We began with an 89-residue helical minibinder set against an ArsR family transcriptional regulator from Actinomycetes.

The target sequence: MDEVIHAPVRFSIVAALAGVDYADFATIRDAVEVTDSTLSKQASVLEKAGYVKVSKGYVGKRPRTWLSLTRDGRRAYASHLAALRAIAGG

The starting design: MSLKEKIIKVLIDLVEKYRGDPEKFDEALDKARKEILKSVPPSERLLVVYLFEIAEEAFIKEKLSPEKIRKLLEKKAEQFEKNIKEMLQ

The binder's third helix formed the middle of the interface, running from the target's Ala31 and Glu33, past Asp24 and Trp66, to Val59. Its second helix reached the target's Asp30 and Arg62, while its fourth lay along target residues Ala18 to Asp21. Every structure and outcome here came from computation, and none was measured in a laboratory.

## Candidate 1: Asp26Phe

The first substitution, Asp26Phe, replaced a second-helix aspartate that formed a salt bridge with the target's Arg62. The result was a large predicted gain, and this became the running best. The ring packed against Arg62, while the binder's Glu23 took over the salt bridge. The design probably benefited from covering the arginine while still pairing its charge.

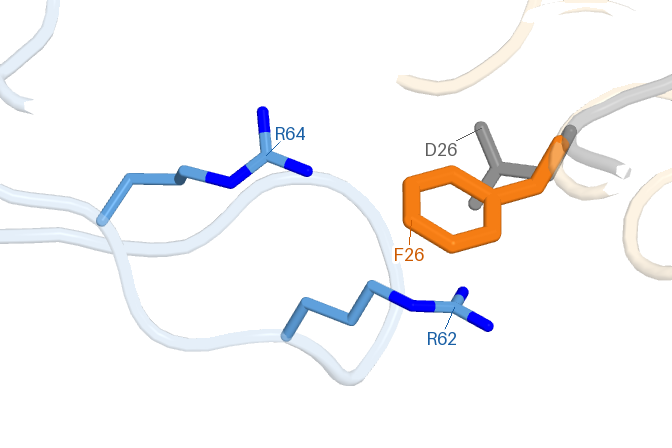
Asp26Phe beside target Arg62 and Arg64, with the old side chain gray, the new one orange and target residues blue. These views use one predicted model apiece and draw its polar contacts as dashes; the text goes by what most predictions agree on, which may be fewer bonds.

## Candidate 2: Gln79Tyr

Gln79Tyr changed a fourth-helix residue that had no lasting contact with the target. By the model, this candidate was far less likely to bind. It could not be placed reliably, so no contacts explained the loss, though the ring may have been too bulky.

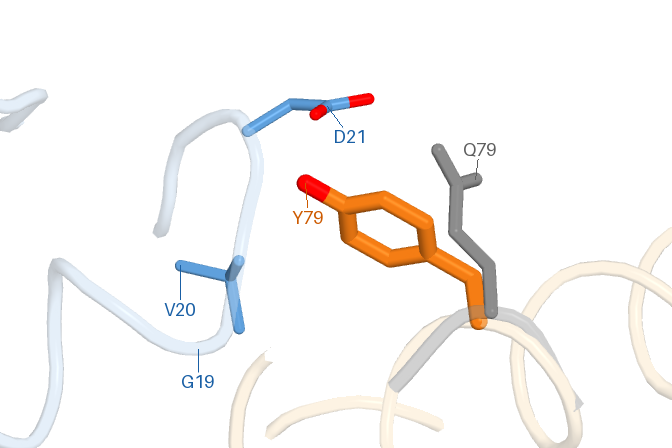
Gln79Tyr, overlaid on the earlier pose, near target Gly19, Val20 and Asp21.

## Candidate 3: Arg45Tyr

On the third helix, Arg45Tyr removed an arginine that lay against the target's Glu33 and paired with its charge. Binding was predicted to weaken sharply. No dependable arrangement emerged, plausibly because neutral tyrosine could not replace the salt bridge.

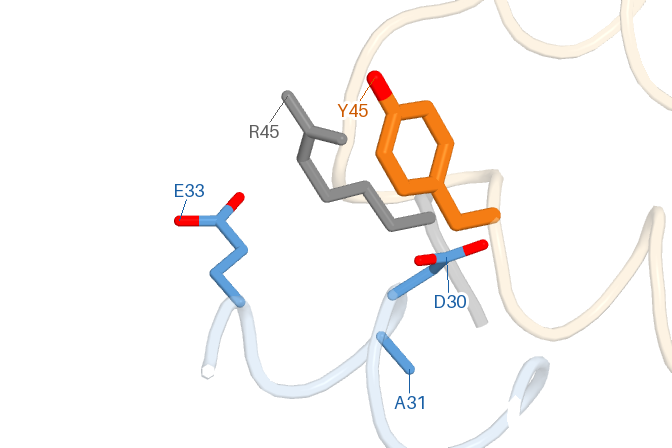
Arg45Tyr with target Asp30, Ala31 and Glu33.

## Candidate 4: Glu56Gln

Glu56Gln neutralized a third-helix glutamate that touched the target's Val59, bridged to Arg64 and sat near the like-charged Asp24. This was expected to reduce affinity greatly, and the binder's position became uncertain. Attraction to Arg64 apparently mattered more than any repulsion from Asp24.

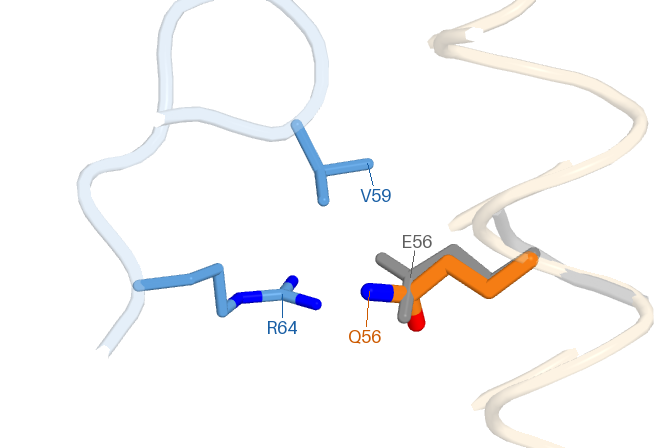
Glu56Gln, overlaid on the earlier pose, beside target Val59 and Arg64.

## Candidate 5: Phe26Leu

Phe26Leu exchanged the ring resting on the target's Arg62 for a smaller, branched side chain. A large predicted loss followed. Leucine only grazed Arg62, and the binder's Glu56 lost its packing against target Val59. A flat aromatic face probably covered the arginine better.

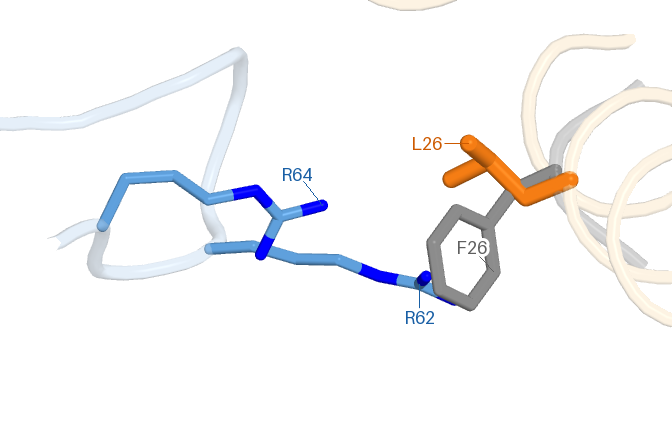
Phe26Leu beside target Arg62 and Arg64.

## Candidate 6: Glu23Met

Next came Glu23Met, at the second-helix glutamate now paired with the target's Arg62. It was predicted to diminish binding severely. The model found no convincing placement, suggesting that hydrophobic contact could not stand in for a negative charge beside this arginine.

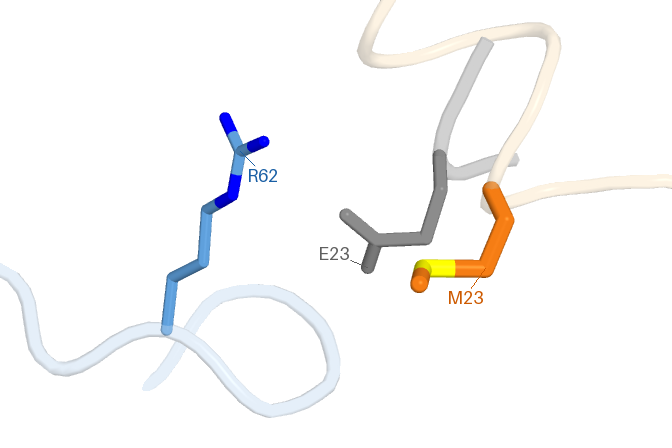
Glu23Met next to target Arg62.

## Candidate 7: Met87Gln

Met87Gln altered the end of the fourth helix, where methionine touched the target's Ala18 and Tyr77 and made a backbone hydrogen bond to Arg85. The substitution was expected to enhance affinity, and it joined Asp26Phe in the running best. Glutamine kept those contacts and added a hydrogen bond to Tyr77, the likely source of the gain.

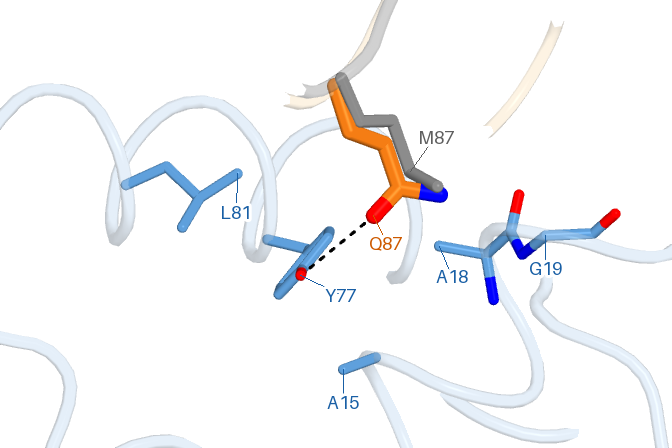
Met87Gln among target Ala15, Ala18, Gly19, Tyr77 and Leu81.

## Candidate 8: Glu53Ser

Glu53Ser shortened a central third-helix residue that packed against the target's Ala23 and Asp24 and hydrogen-bonded to Thr27, Trp66 and the Asp24 backbone. The predicted loss was large, with no trustworthy pose. Serine was presumably too short to reach those partners.

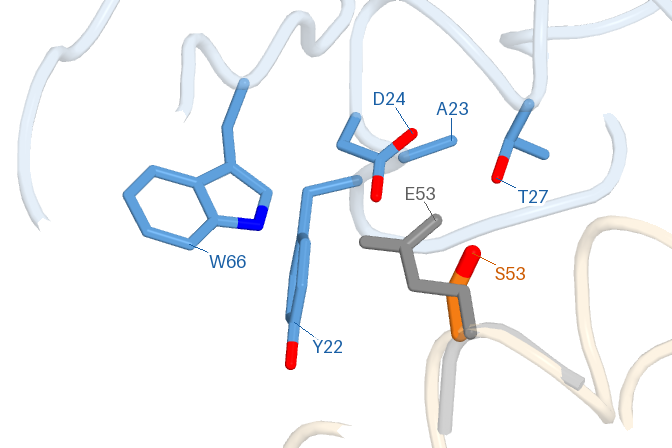
Glu53Ser, overlaid on the earlier pose, with target Ala23, Asp24, Thr27 and Trp66.

## Candidate 9: Tyr50Gln

Tyr50Gln took away a third-helix ring that leaned on the target's Val20. The model judged binding much less likely. Glutamine still touched Val20 and reached Gly19, and new packing appeared elsewhere, but binder Lys76 lost its salt bridge to target Asp21, and binder Lys61 left target Val59. The ring may have helped seat the whole interface.

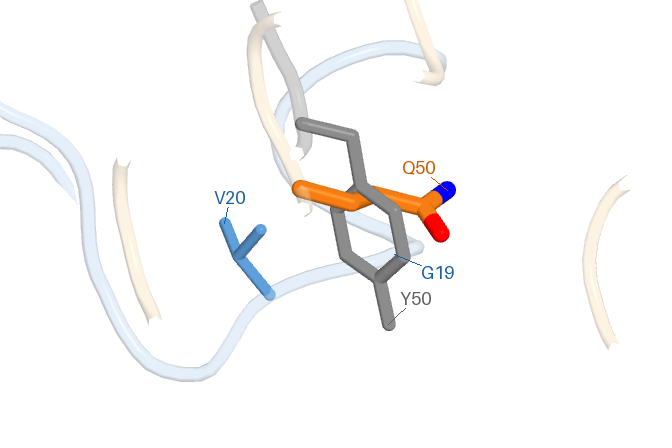
Tyr50Gln near target Gly19 and Val20, with the old binder overlaid on the new pose.

## Candidate 10: Glu57Lys

Glu57Lys reversed the charge of a third-helix residue that hydrogen-bonded to the target's Tyr22 and Trp66, close to Asp24. Predicted binding weakened greatly, and the complex had no well-defined arrangement. Lysine might have attracted Asp24, but its inability to accept hydrogen bonds probably cost more.

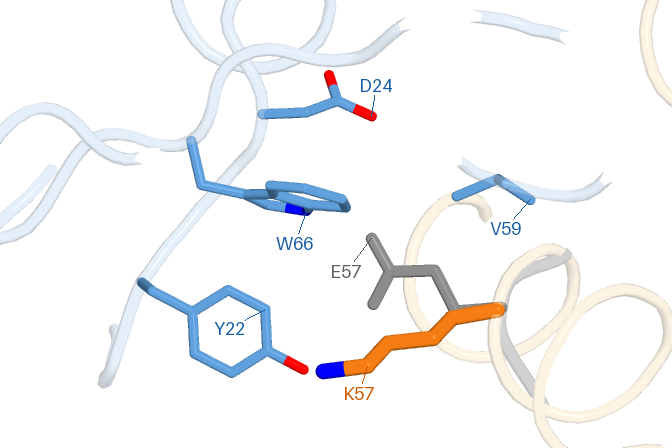
Glu57Lys, overlaid on the earlier pose, with target Tyr22, Asp24, Val59 and Trp66.

## Candidate 11: Asn83Phe

In the fourth helix, Asn83Phe replaced an asparagine that touched the target's Gly19 and hydrogen-bonded to its backbone. This was predicted to diminish binding. The ring lay against Ala18 and Gly19 without that bond, while binder Lys61 and Phe80 lost their packing on target Val59 and Val20, respectively. The extra bulk seemed a poor trade for a backbone hydrogen bond.

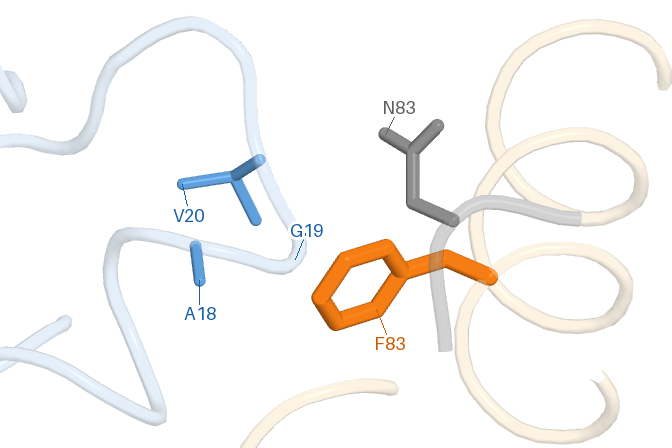
Asn83Phe beside target Ala18, Gly19 and Val20.

## Candidate 12: Phe80Val

Phe80Val trimmed a fourth-helix side chain that rested on the target's Val20. It was predicted to strengthen binding and was carried into the running best. Valine only brushed Gly19 and Val20, but binder Arg33 and Gln87 gained hydrogen bonds to the backbones of target Ala26 and Ala15, respectively, and binder Leu37 met target Asp30. Less bulk here may have let the binder settle closer elsewhere.

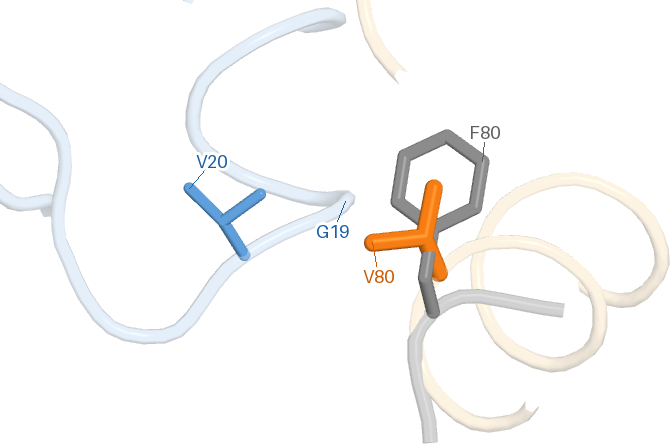
Phe80Val beside target Gly19 and Val20.

## Candidate 13: Gln79Asn

Gln79Asn shortened a glutamine that now skimmed the target's Gly19 and Asp21. Predicted binding was essentially unchanged, so the running best stood. Asparagine made only faint contact with Gly19. This position seemed to contribute little, tolerating a smaller amide though not the larger tyrosine.

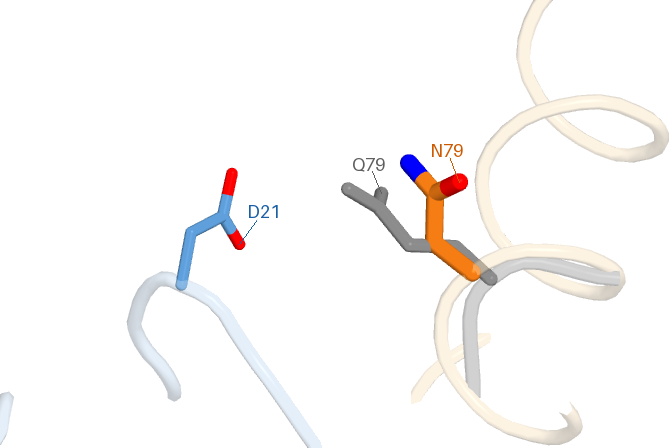
Gln79Asn near target Asp21.

## Candidate 14: Glu53Gln

Glu53Gln removed the charge from the glutamate contacting the target's Ala23, Asp24, Thr27 and Trp66. Expected affinity stayed about level, and glutamate was retained. Glutamine lost the Trp66 hydrogen bond but kept the packing and the other bonds, and escaped the repulsion from Asp24. Binder Phe26 also gained packing on target Val59, as did binder Glu57 on target Tyr22. Together with the serine result, this suggested that reach mattered more than charge.

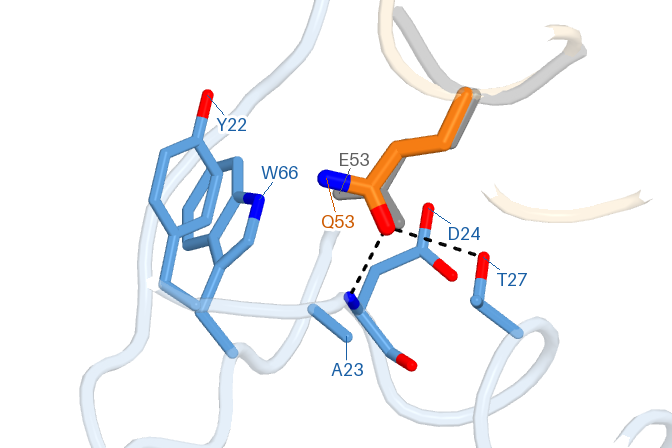
Glu53Gln among target Tyr22, Ala23, Asp24, Thr27 and Trp66.

## Candidate 15: Glu23Asp

Glu23Asp shortened the acid paired with the target's Arg62. The model found this candidate about as likely to bind as the running best, which stayed in place. Aspartate preserved the salt bridge, so the charge that methionine had lacked appeared to be the requirement.

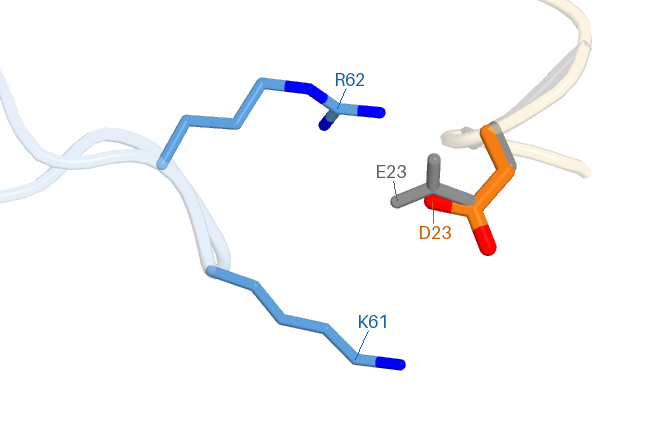
Glu23Asp beside target Lys61 and Arg62.

## Candidate 16: Glu56Lys

Glu56Lys put a positive charge where glutamate had met the target's Arg64 and Val59, near Asp24. It brought a steep predicted loss. Lysine paired with Asp24 and hydrogen-bonded to Thr27, but the binder shifted: its Phe26 left target Arg62 for Asp24 and Val59, and its Leu46 left target Ala31. As with glutamine, giving up the Arg64 salt bridge was the likely problem.

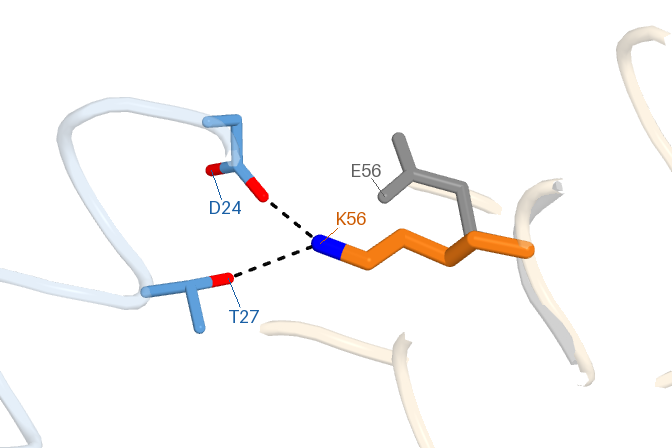
Glu56Lys near target Asp24 and Thr27, with the old binder overlaid on the new pose.

## Candidate 17: Phe26Trp

Phe26Trp enlarged the ring lying against the target's Arg62. Affinity was expected to fall substantially. The model could not settle on a pose, perhaps because the double ring did not fit where phenylalanine had.

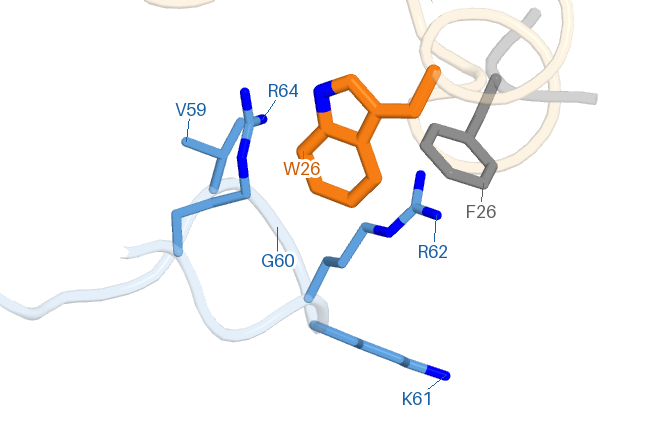
Phe26Trp with target Val59, Gly60, Lys61, Arg62 and Arg64.

## Candidate 18: Phe26Tyr

Phe26Tyr added a hydroxyl to that same ring on the target's Arg62. By the model, binding became far less likely. There were no reliable contacts to show why, though the hydroxyl may have been crowded or buried without a partner.

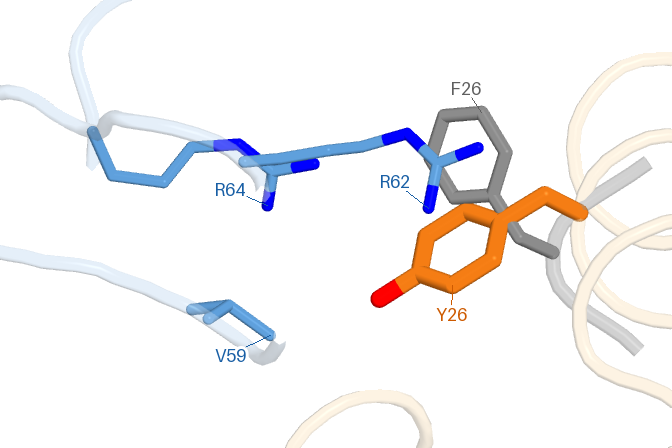
Phe26Tyr, overlaid on the earlier pose, near target Val59, Arg62 and Arg64.

## Candidate 19: Leu46Trp

Leu46Trp enlarged a third-helix leucine nestled among the target's Ala16, Val20 and Ala31. This was predicted to weaken binding markedly. Tryptophan kept only Ala31, binder Arg33 lost its bond to target Ala26, and the binder's Asp30 replaced Glu23 as partner to target Arg62. The hydrophobic patch was probably too small for tryptophan.

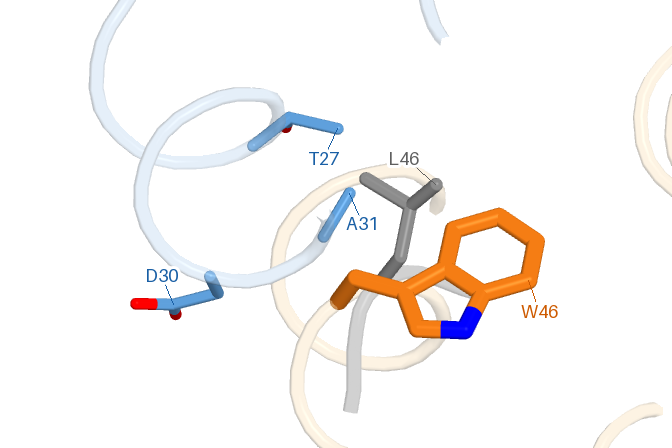
Leu46Trp near target Thr27, Asp30 and Ala31, with the old binder overlaid on the new pose.

## What the predictions favored

The best design overall was candidate 12, carrying Asp26Phe/Phe80Val/Met87Gln. Its interface was confidently modelled, and it represented a large predicted gain over the start.

The final sequence: MSLKEKIIKVLIDLVEKYRGDPEKFFEALDKARKEILKSVPPSERLLVVYLFEIAEEAFIKEKLSPEKIRKLLEKKAEQVEKNIKEQLQ

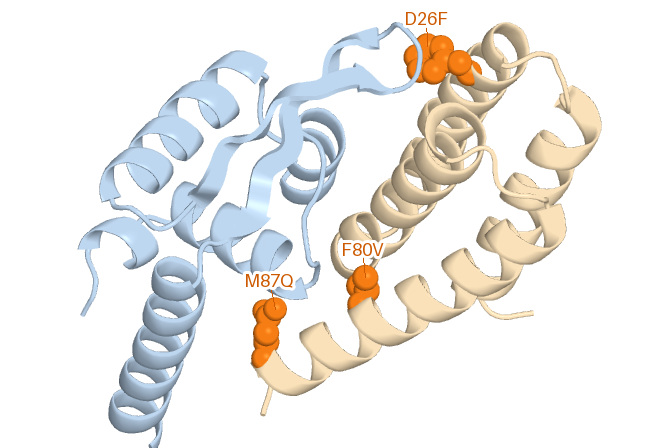
The final complex, with the target pale blue, the binder pale orange and the Asp26Phe/Phe80Val/Met87Gln side chains as orange spheres.

So what did this target want? At its Arg62, the predictions favored an acid of either length at binder position 23, together with phenylalanine at 26. Aspartate, leucine, tyrosine and tryptophan at 26 all fared much worse.

Along the binder's third helix, they favored Arg45 and Glu56 opposite the target's Glu33 and Arg64, with Leu46 and Tyr50 covering the patch around target Val20. Binder position 53 called for a long hydrogen-bonding side chain, glutamate or glutamine, and 57 for a glutamate facing the target's Tyr22 and Trp66.

On the fourth helix, they favored modest size and polar tips: an amide at 79, valine at 80, asparagine at 83 for the target's Gly19 backbone, and glutamine at 87 for its Tyr77. The things to avoid, by the model, were large rings at binder positions 45, 46, 79 and 83, loss of the negative charge at 23 or 56, and lysine at 56 or 57, however inviting the target's nearby Asp24 looked.